# Fitting a minibinder to a bacterial nucleoside 2-deoxyribosyltransferase

Let us begin with the surface the binder covered. On this bacterial nucleoside 2-deoxyribosyltransferase, it was a mostly helical patch, greasy in the middle, with lysine, arginine and glutamate around the rim.

Here is the target: MQSNRPRKKIITICSSAAFYKDVIEIEKELKKLGFKVKIPKTANKMRKANNFDVNFYKTWFNNKADYNIKRQLMKDHFNKVIEADAILVLNKEKNGVAGYIGGNGLMEMTIAFHYKKPIFIYDSISDDLNIAEEVYGLNPIFINKDLNLIAEKLNSRIKTKKSA

And here is the 80-residue starting binder: GSDDDDDSSLIFSSKEEALDFMKNFDPDKADPSDPKIQKDAMKFFRYMMKYGGTGEPAEEAFAFFMKNIDFFAEFFDKLN

Folding the sequences together gives this model.
Amino acid sequence: MQSNRPRKKIITICSSAAFYKDVIEIEKELKKLGFKVKIPKTANKMRKANNFDVNFYKTWFNNKADYNIKRQLMKDHFNKVIEADAILVLNKEKNGVAGYIGGNGLMEMTIAFHYKKPIFIYDSISDDLNIAEEVYGLNPIFINKDLNLIAEKLNSRIKTKKSA
Amino acid sequence: GSDDDDDSSLIFSSKEEALDFMKNFDPDKADPSDPKIQKDAMKFFRYMMKYGGTGEPAEEAFAFFMKNIDFFAEFFDKLN
């Protein structure tokens, strides 16, 4: 039996669509750190089209059939959260709210919490965020933009023995 | 400080209240923009989170949440 070849741990990035350009850059950095990375399907479409206009992709307000597309995208990303070893919530300022996390992000954090997946949050949140209490309640790890903390936490055993 | 804003008014006060909410919830009739529905949905969500990592009550609440995920997605989008 082949013994453990280390497999790459999987990080799923969760983010408001407003930040999907940044998701692409953070994906690159996480891959350099040795992770397998999953990103929202629409972020991948934006990268391939070189078009990060959120309004171009949000079609369900103009076409009722497109709510089925929204539901499928939500469910697909929920599965990526369940498959991951951890999630990273990529939050930034949006509409004057520092560290914005939206309702979809909170739902993905809740799923990660239920399945006991570590939740990393890229930046601090404002107490003015409407869901701040709920975010703190899901026991996240704030990394203050330092992606190396994810590697430390996921690969860490605290070394209890010094070489002597 | 004020005790009038304690957690009992922001979360269901018992498992019985949470079960009653789940039993009476009809996703076809629940308007996610109705303030009374929003208040109860948030109380439910906070109940689920409070017990969500701590045992078997969390499994029942989480199953209900996932069954009604379309309602909760719209509820959070419309939260006032």

Nothing here was measured: the structures were computed, and every binding outcome was inferred from them.

The binder's third helix lay across target Met107 and Ile111, its aspartates meeting target Lys70 and Arg71, while its second helix reached target Glu134. Every edit was made in the binder, and each mutant was compared with the parent, the best design up to that point.

## Mutant 1

We began with p.Phe65Trp, p.Ile69Val, p.Ala73Pro and p.Asp77Arg in the third helix. The first three positions had all touched target Met107, and Asp77 had paired with target Lys70.

Introduced together, these edits compromised the predicted affinity. No reliable complex emerged. Proline may have distorted the helix, and arginine may have repelled the lysine.

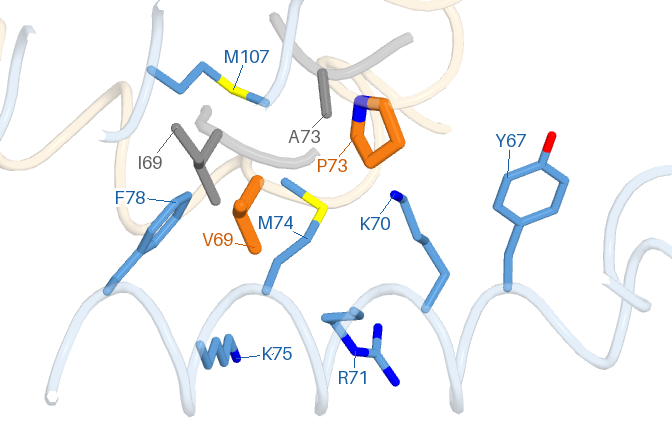
Edits p.Ile69Val and p.Ala73Pro near target Met74, Phe78 and Met107, with old side chains gray, new ones orange and target residues blue. Here and below, any dashes link polar atoms that lie close in one sampled model; the text follows the consensus of the predictions, so the two can differ.

## Mutant 2

The p.Gly53Pro mutant changed a loop glycine that had grazed target Phe113 and Lys116.

It was predicted to be neither stronger nor weaker, so the parent stayed. Proline settled against target Phe113, but binder Met49 lost touch with target Glu134, perhaps cancelling the gain.

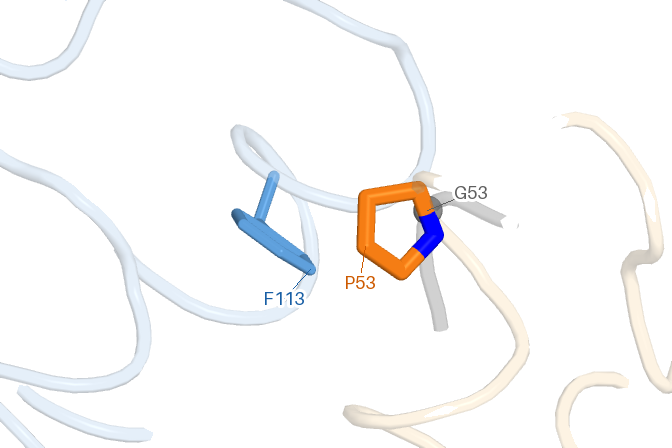
Edit p.Gly53Pro beside target Phe113.

## Mutant 3

Next came p.Arg46Leu, p.Phe65Met, p.Met66Phe and p.Ala73Leu. Arg46 had formed a salt bridge with target Glu134; the others had covered target Met74, Met107 and Ile111.

What we saw was looser predicted binding, without a trustworthy placement. Leucine could not maintain the salt bridge, and the larger residues may have crowded the interface.

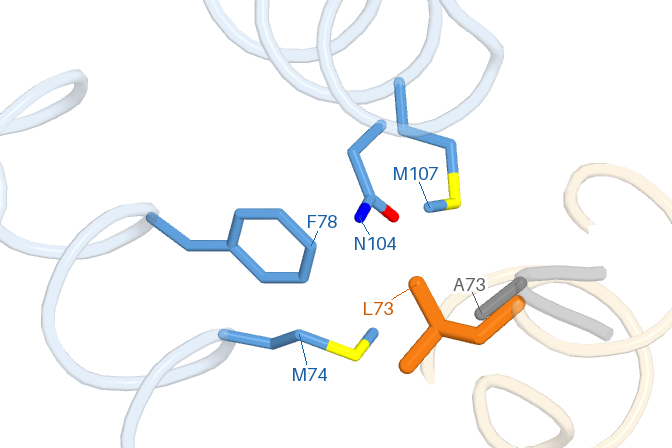
Edit p.Ala73Leu, overlaid on the parent's pose, near target Met74, Phe78 and Met107.

## Mutant 4

This mutant combined p.Asp7Ala, p.Phe45Tyr and p.Phe76Arg. Asp7 had no lasting partner, Phe45 had rested against target Leu106, Thr110 and Glu134, and Phe76 against target Gly103, Leu106 and Met107.

In our screen, the combination was predicted to weaken binding, and its pose was uncertain. I suspected the arginine, a charge placed against a nonpolar surface.

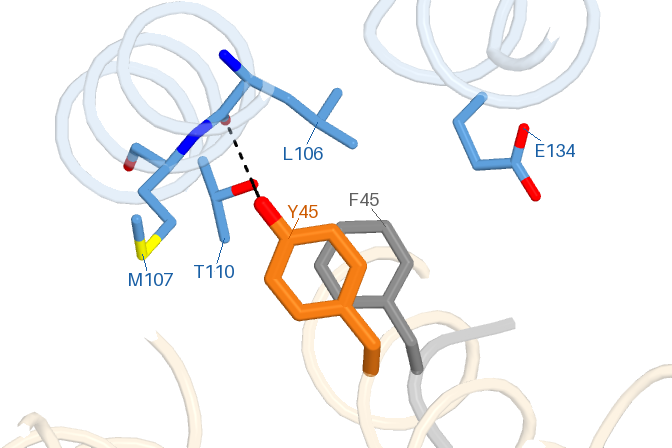
Edit p.Phe45Tyr near target Leu106, Thr110 and Glu134.

## Mutant 5

Then we had p.Met49Ile, p.Gly53Pro and p.Ala73Ser. Met49 had touched target Glu134 and Leu138, Gly53 had skimmed the rim, and Ala73 had sat against target Met74 and Met107.

Computationally, this binder compared favorably with the parent and replaced it. Ile49 met target Phe113 and Leu138, and Pro53 met target Lys116. Ser73 kept alanine's contacts and added hydrogen bonds to target Lys70 and Asn104. Proline alone had been neutral, so the gain probably needed at least one of the other edits.

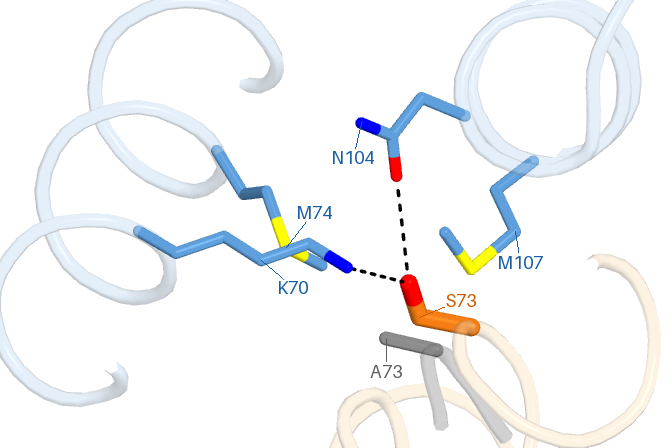
Edit p.Ala73Ser among target Lys70, Met74, Asn104 and Met107.

## Mutant 6

With p.Phe45Ser, p.Lys67Tyr and p.Phe72Leu, we changed the ring over target Leu106 and Thr110, a lysine without a regular partner, and a ring brushing target Met107.

These edits severely compromised the predicted affinity, leaving no dependable pose. Removing both aromatic rings probably cost too much nonpolar coverage.

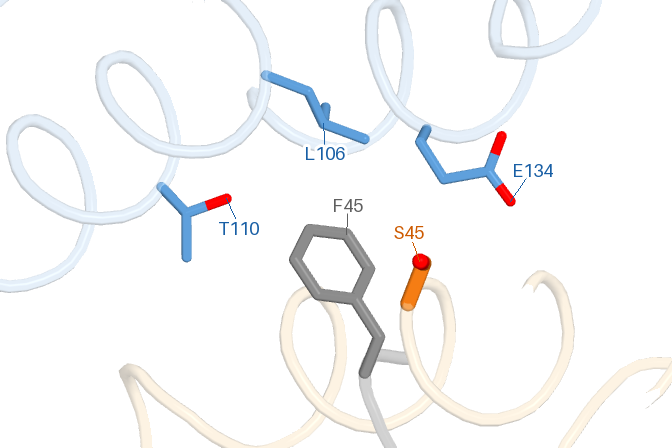
Edit p.Phe45Ser near target Leu106, Thr110 and Glu134.

## Mutant 7

Here the edits were p.Arg46Tyr, p.Ala58Glu and p.Asp70Pro. Arg46 and Asp70 had paired with target Glu134 and Arg71, respectively, and Ala58 had just reached target His114.

This was predicted to be a much weaker binder, and it could not be placed reliably. Both charge pairings were removed, and proline may also have kinked the third helix.

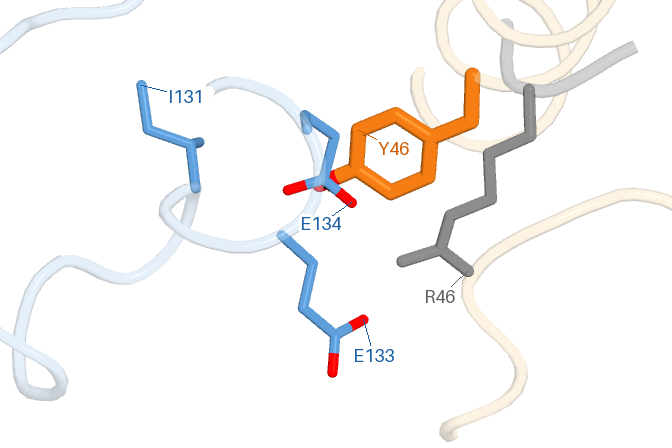
Edit p.Arg46Tyr near target Ile131, Glu133 and Glu134.

## Mutant 8

We then introduced p.Glu59Lys, p.Phe62Ile and p.Asp77Glu. Glu59 had no consistent contact, Phe62 had spanned target Ile111, His114 and Tyr115, and Asp77 had paired with target Lys70.

We saw far looser predicted binding and no credible complex. The smaller isoleucine may have covered its site poorly, though the charge reversal and the longer acid could also have mattered.

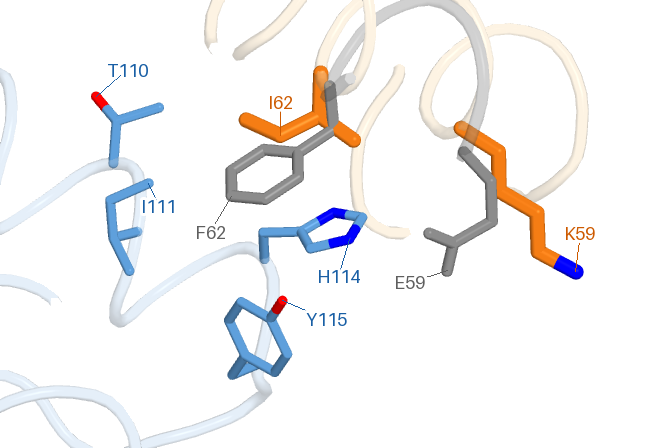
Edits p.Phe62Ile and p.Glu59Lys near target Ile111, His114 and Tyr115.

## Mutant 9

A single edit, p.Met48Ser, shortened a second-helix residue that had only grazed target Thr110.

It was predicted to weaken binding sharply, and the pose became uncertain. So light a contact did not explain that. Perhaps methionine's nonpolar bulk had braced the binder's own helices.

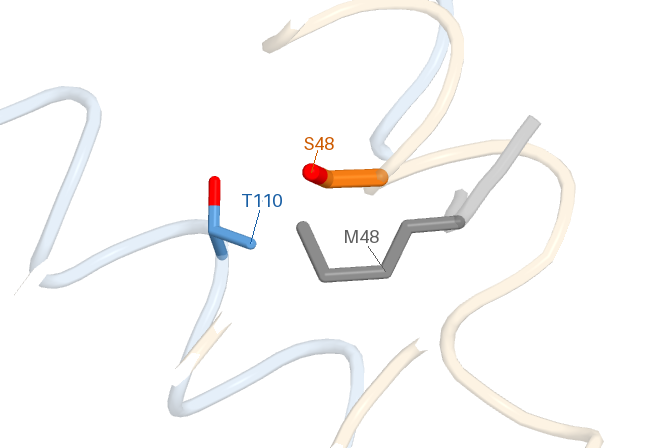
Edit p.Met48Ser beside target Thr110.

## Mutant 10

Now consider p.Ala58Leu, p.Glu59Met, p.Phe62Leu and p.Phe76His. Ala58 had brushed target His114 and Glu59 had been free, while the phenylalanines had covered target Ile111 and Leu106, respectively, and their neighbors.

Computationally, this binder compared very unfavorably with the parent and found no convincing position. Leucine's smaller surface and histidine's polarity were both plausible causes.

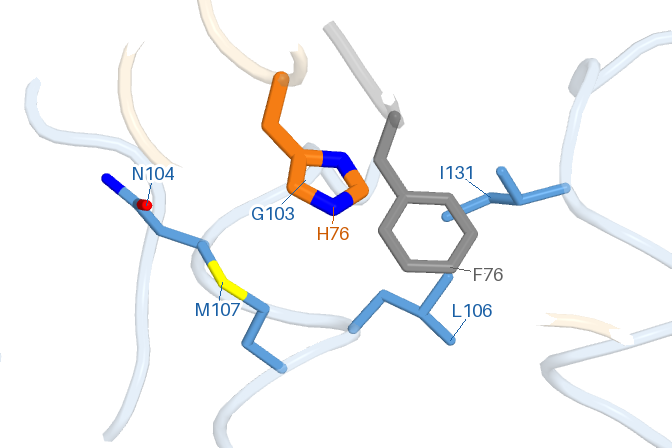
Edit p.Phe76His near target Gly103, Leu106 and Met107.

## Mutant 11

This mutant carried p.Phe45Tyr, p.Met48Glu, p.Phe62Ile and p.Phe65Tyr. Phe45, Met48 and Phe65 had bordered target Thr110, with Phe65 also on Met107; Phe62 had covered target Ile111, His114 and Tyr115.

The predicted affinity was compromised. Tyr45 hydrogen-bonded to target Thr110, Glu48 reached target His114, and Ile62 kept the old partners. But Tyr65 left target Thr110, and binder Met66 and Ile69 slipped off target Ile111 and Met107, suggesting a less snug third helix.

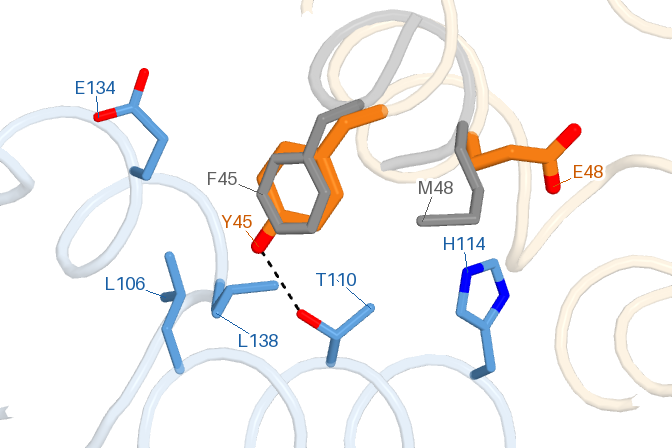
Edits p.Phe45Tyr and p.Met48Glu near target Leu106, Thr110 and His114.

## Mutant 12

The p.Ile11Thr mutant altered a loop residue with no lasting target contact.

It was predicted to be the stronger binder and became the parent. Threonine found no partner either. Elsewhere, binder Met48 settled against target Thr110, and binder Ser73 lost its hydrogen bond to target Asn104. These contacts offered no clear explanation.

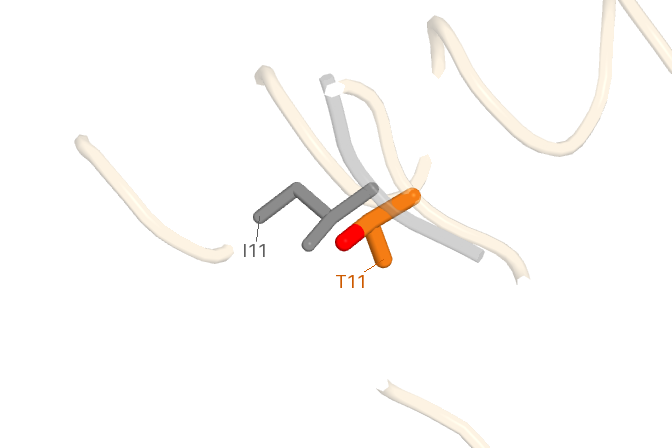
Edit p.Ile11Thr, with no target residue close enough to draw.

## Mutant 13

Next were p.Asp7Leu, p.Arg46Lys, p.Met48Asn and p.Pro53Ser. Asp7 had been free, Arg46 had bridged target Glu133 and Glu134, Met48 had touched target Thr110, and Pro53 had lain against target Phe113, His114 and Lys116.

We saw much looser predicted binding. Leu7 brushed target Glu133, Lys46 paired only with Glu134, Asn48 hardly reached Thr110, and Ser53 retained only Phe113. Those thinner contacts may have added up.

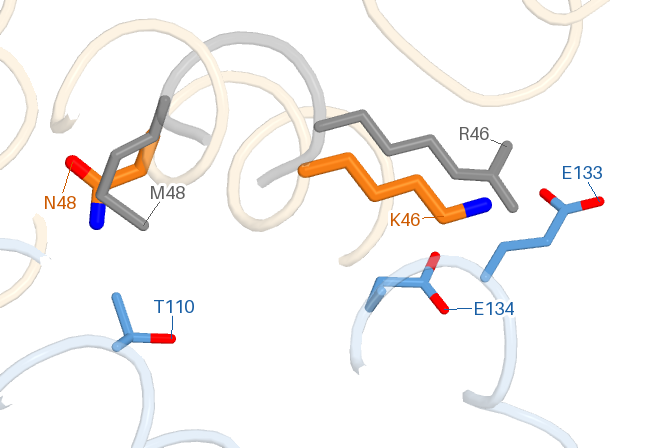
Edits p.Arg46Lys and p.Met48Asn near target Thr110, Glu133 and Glu134.

## Mutant 14

We came to p.Ser9Gly, p.Leu10Arg, p.Thr54Asp and p.Phe72Trp. Loop residues Ser9 and Leu10 had no regular partners; Thr54 had grazed target Lys116, and Phe72 target Met107.

In our screen, this set was predicted to strengthen binding greatly, giving a new parent. Gly9 stayed free, Arg10 formed a salt bridge with target Glu133, Asp54 formed one with target Lys116, and Trp72 rested against target Met107. Matched rim charges and a larger ring probably helped, though no edit was tested alone.

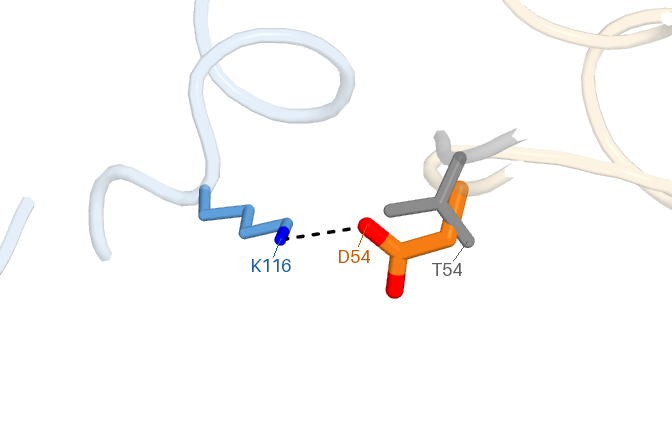
Edit p.Thr54Asp beside target Lys116.

## Mutant 15

Here we had p.Phe45Lys, p.Phe65Ser, p.Ser73Trp and p.Phe76Met. The phenylalanines had covered target Leu106, Met107 and Thr110; Ser73 had hydrogen-bonded to target Lys70 and touched Met74.

Computationally, this binder fared far worse than the parent, with no believable pose. The center lost its phenylalanine cover, and tryptophan probably overfilled the space at position 73.

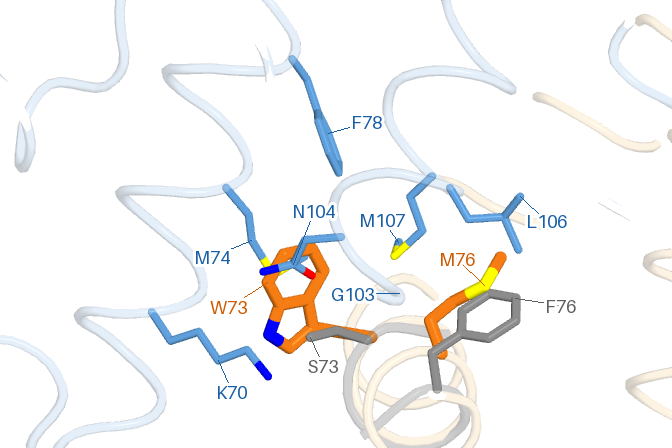
Edits p.Ser73Trp and p.Phe76Met, overlaid on the parent's pose, near target Lys70, Met74, Leu106 and Met107.

## Mutant 16

With p.Arg10Leu, p.Ile49Met and p.Pro53Gln, we changed the partner of target Glu133, a residue against target Glu134, Gly137 and Leu138, and the proline beside target Phe113, His114 and Lys116.

The predicted affinity was badly compromised. Leu10 had no partner and Met49 missed target Gly137, although Gln53 hydrogen-bonded to the backbone of target Phe113. Binder Asp54 and Trp72 also lost target Lys116 and Met107. The new hydrogen bonding apparently could not repay the lost salt bridges and packing.

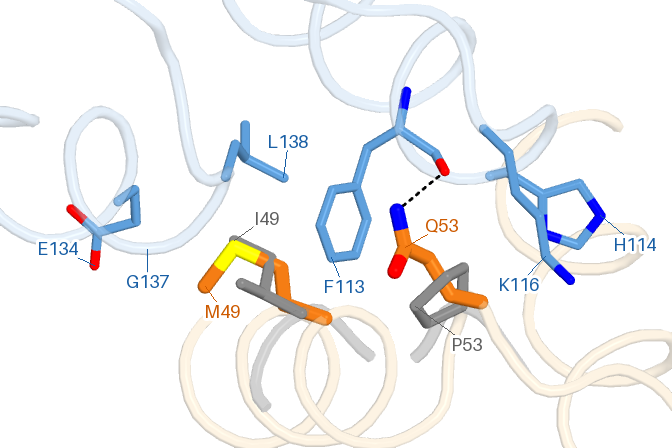
Edits p.Ile49Met and p.Pro53Gln near target Phe113, Lys116, Gly137 and Leu138.

## Mutant 17

This mutant combined p.Asp3Pro, p.Met42Leu and p.Phe45Tyr. Asp3 had been free, Met42 had touched target Glu134, and Phe45 target Leu106, Thr110 and Glu134.

It was predicted to be neither stronger nor weaker, so the parent stayed. Pro3 remained free, and Leu42 kept target Glu134. Tyr45 hydrogen-bonded to target Thr110 but left Leu106, perhaps an even trade.

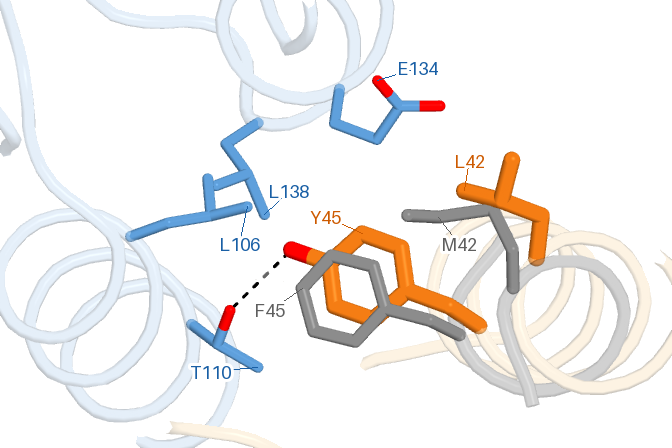
Edits p.Phe45Tyr and p.Met42Leu near target Leu106, Thr110 and Glu134.

## What the target wanted

The best design was mutant 14, which also carried the edits of mutants 5 and 12. It had a confidently modelled interface and was predicted to bind far better than the start.

Here is its sequence: GSDDDDDSGRTFSSKEEALDFMKNFDPDKADPSDPKIQKDAMKFFRYMIKYGPDGEPAEEAFAFFMKNIDFWSEFFDKLN

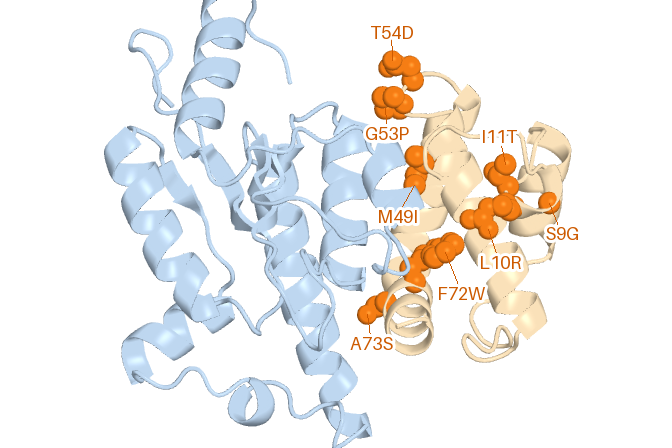
The final complex, target pale blue and binder pale orange, with side chains that differ from the start as orange spheres.

Since most edits came in groups, I would take the lessons as tendencies. Over target Leu106, Met107, Thr110 and Ile111, the predictions favored large nonpolar side chains: binder Phe45, Phe62, Phe65, Trp72 and Phe76, supported by Met48, Met66 and Ile69. Binder Ile49 and Pro53 covered the edge, and a small serine suited position 73.

Around the rim, they favored opposite charges: binder Arg10 and Arg46 against target Glu133 and Glu134, and binder Asp54, Asp70 and Asp77 against target Lys116, Arg71 and Lys70. They also favored threonine at binder position 11, for unclear reasons.

The predictions argued against broken salt bridges, proline in the third helix, bulk at binder position 73, and small or charged replacements for the central rings. They also disfavored a polar residue at binder position 48, where even a light contact had been no sign that a side chain was dispensable.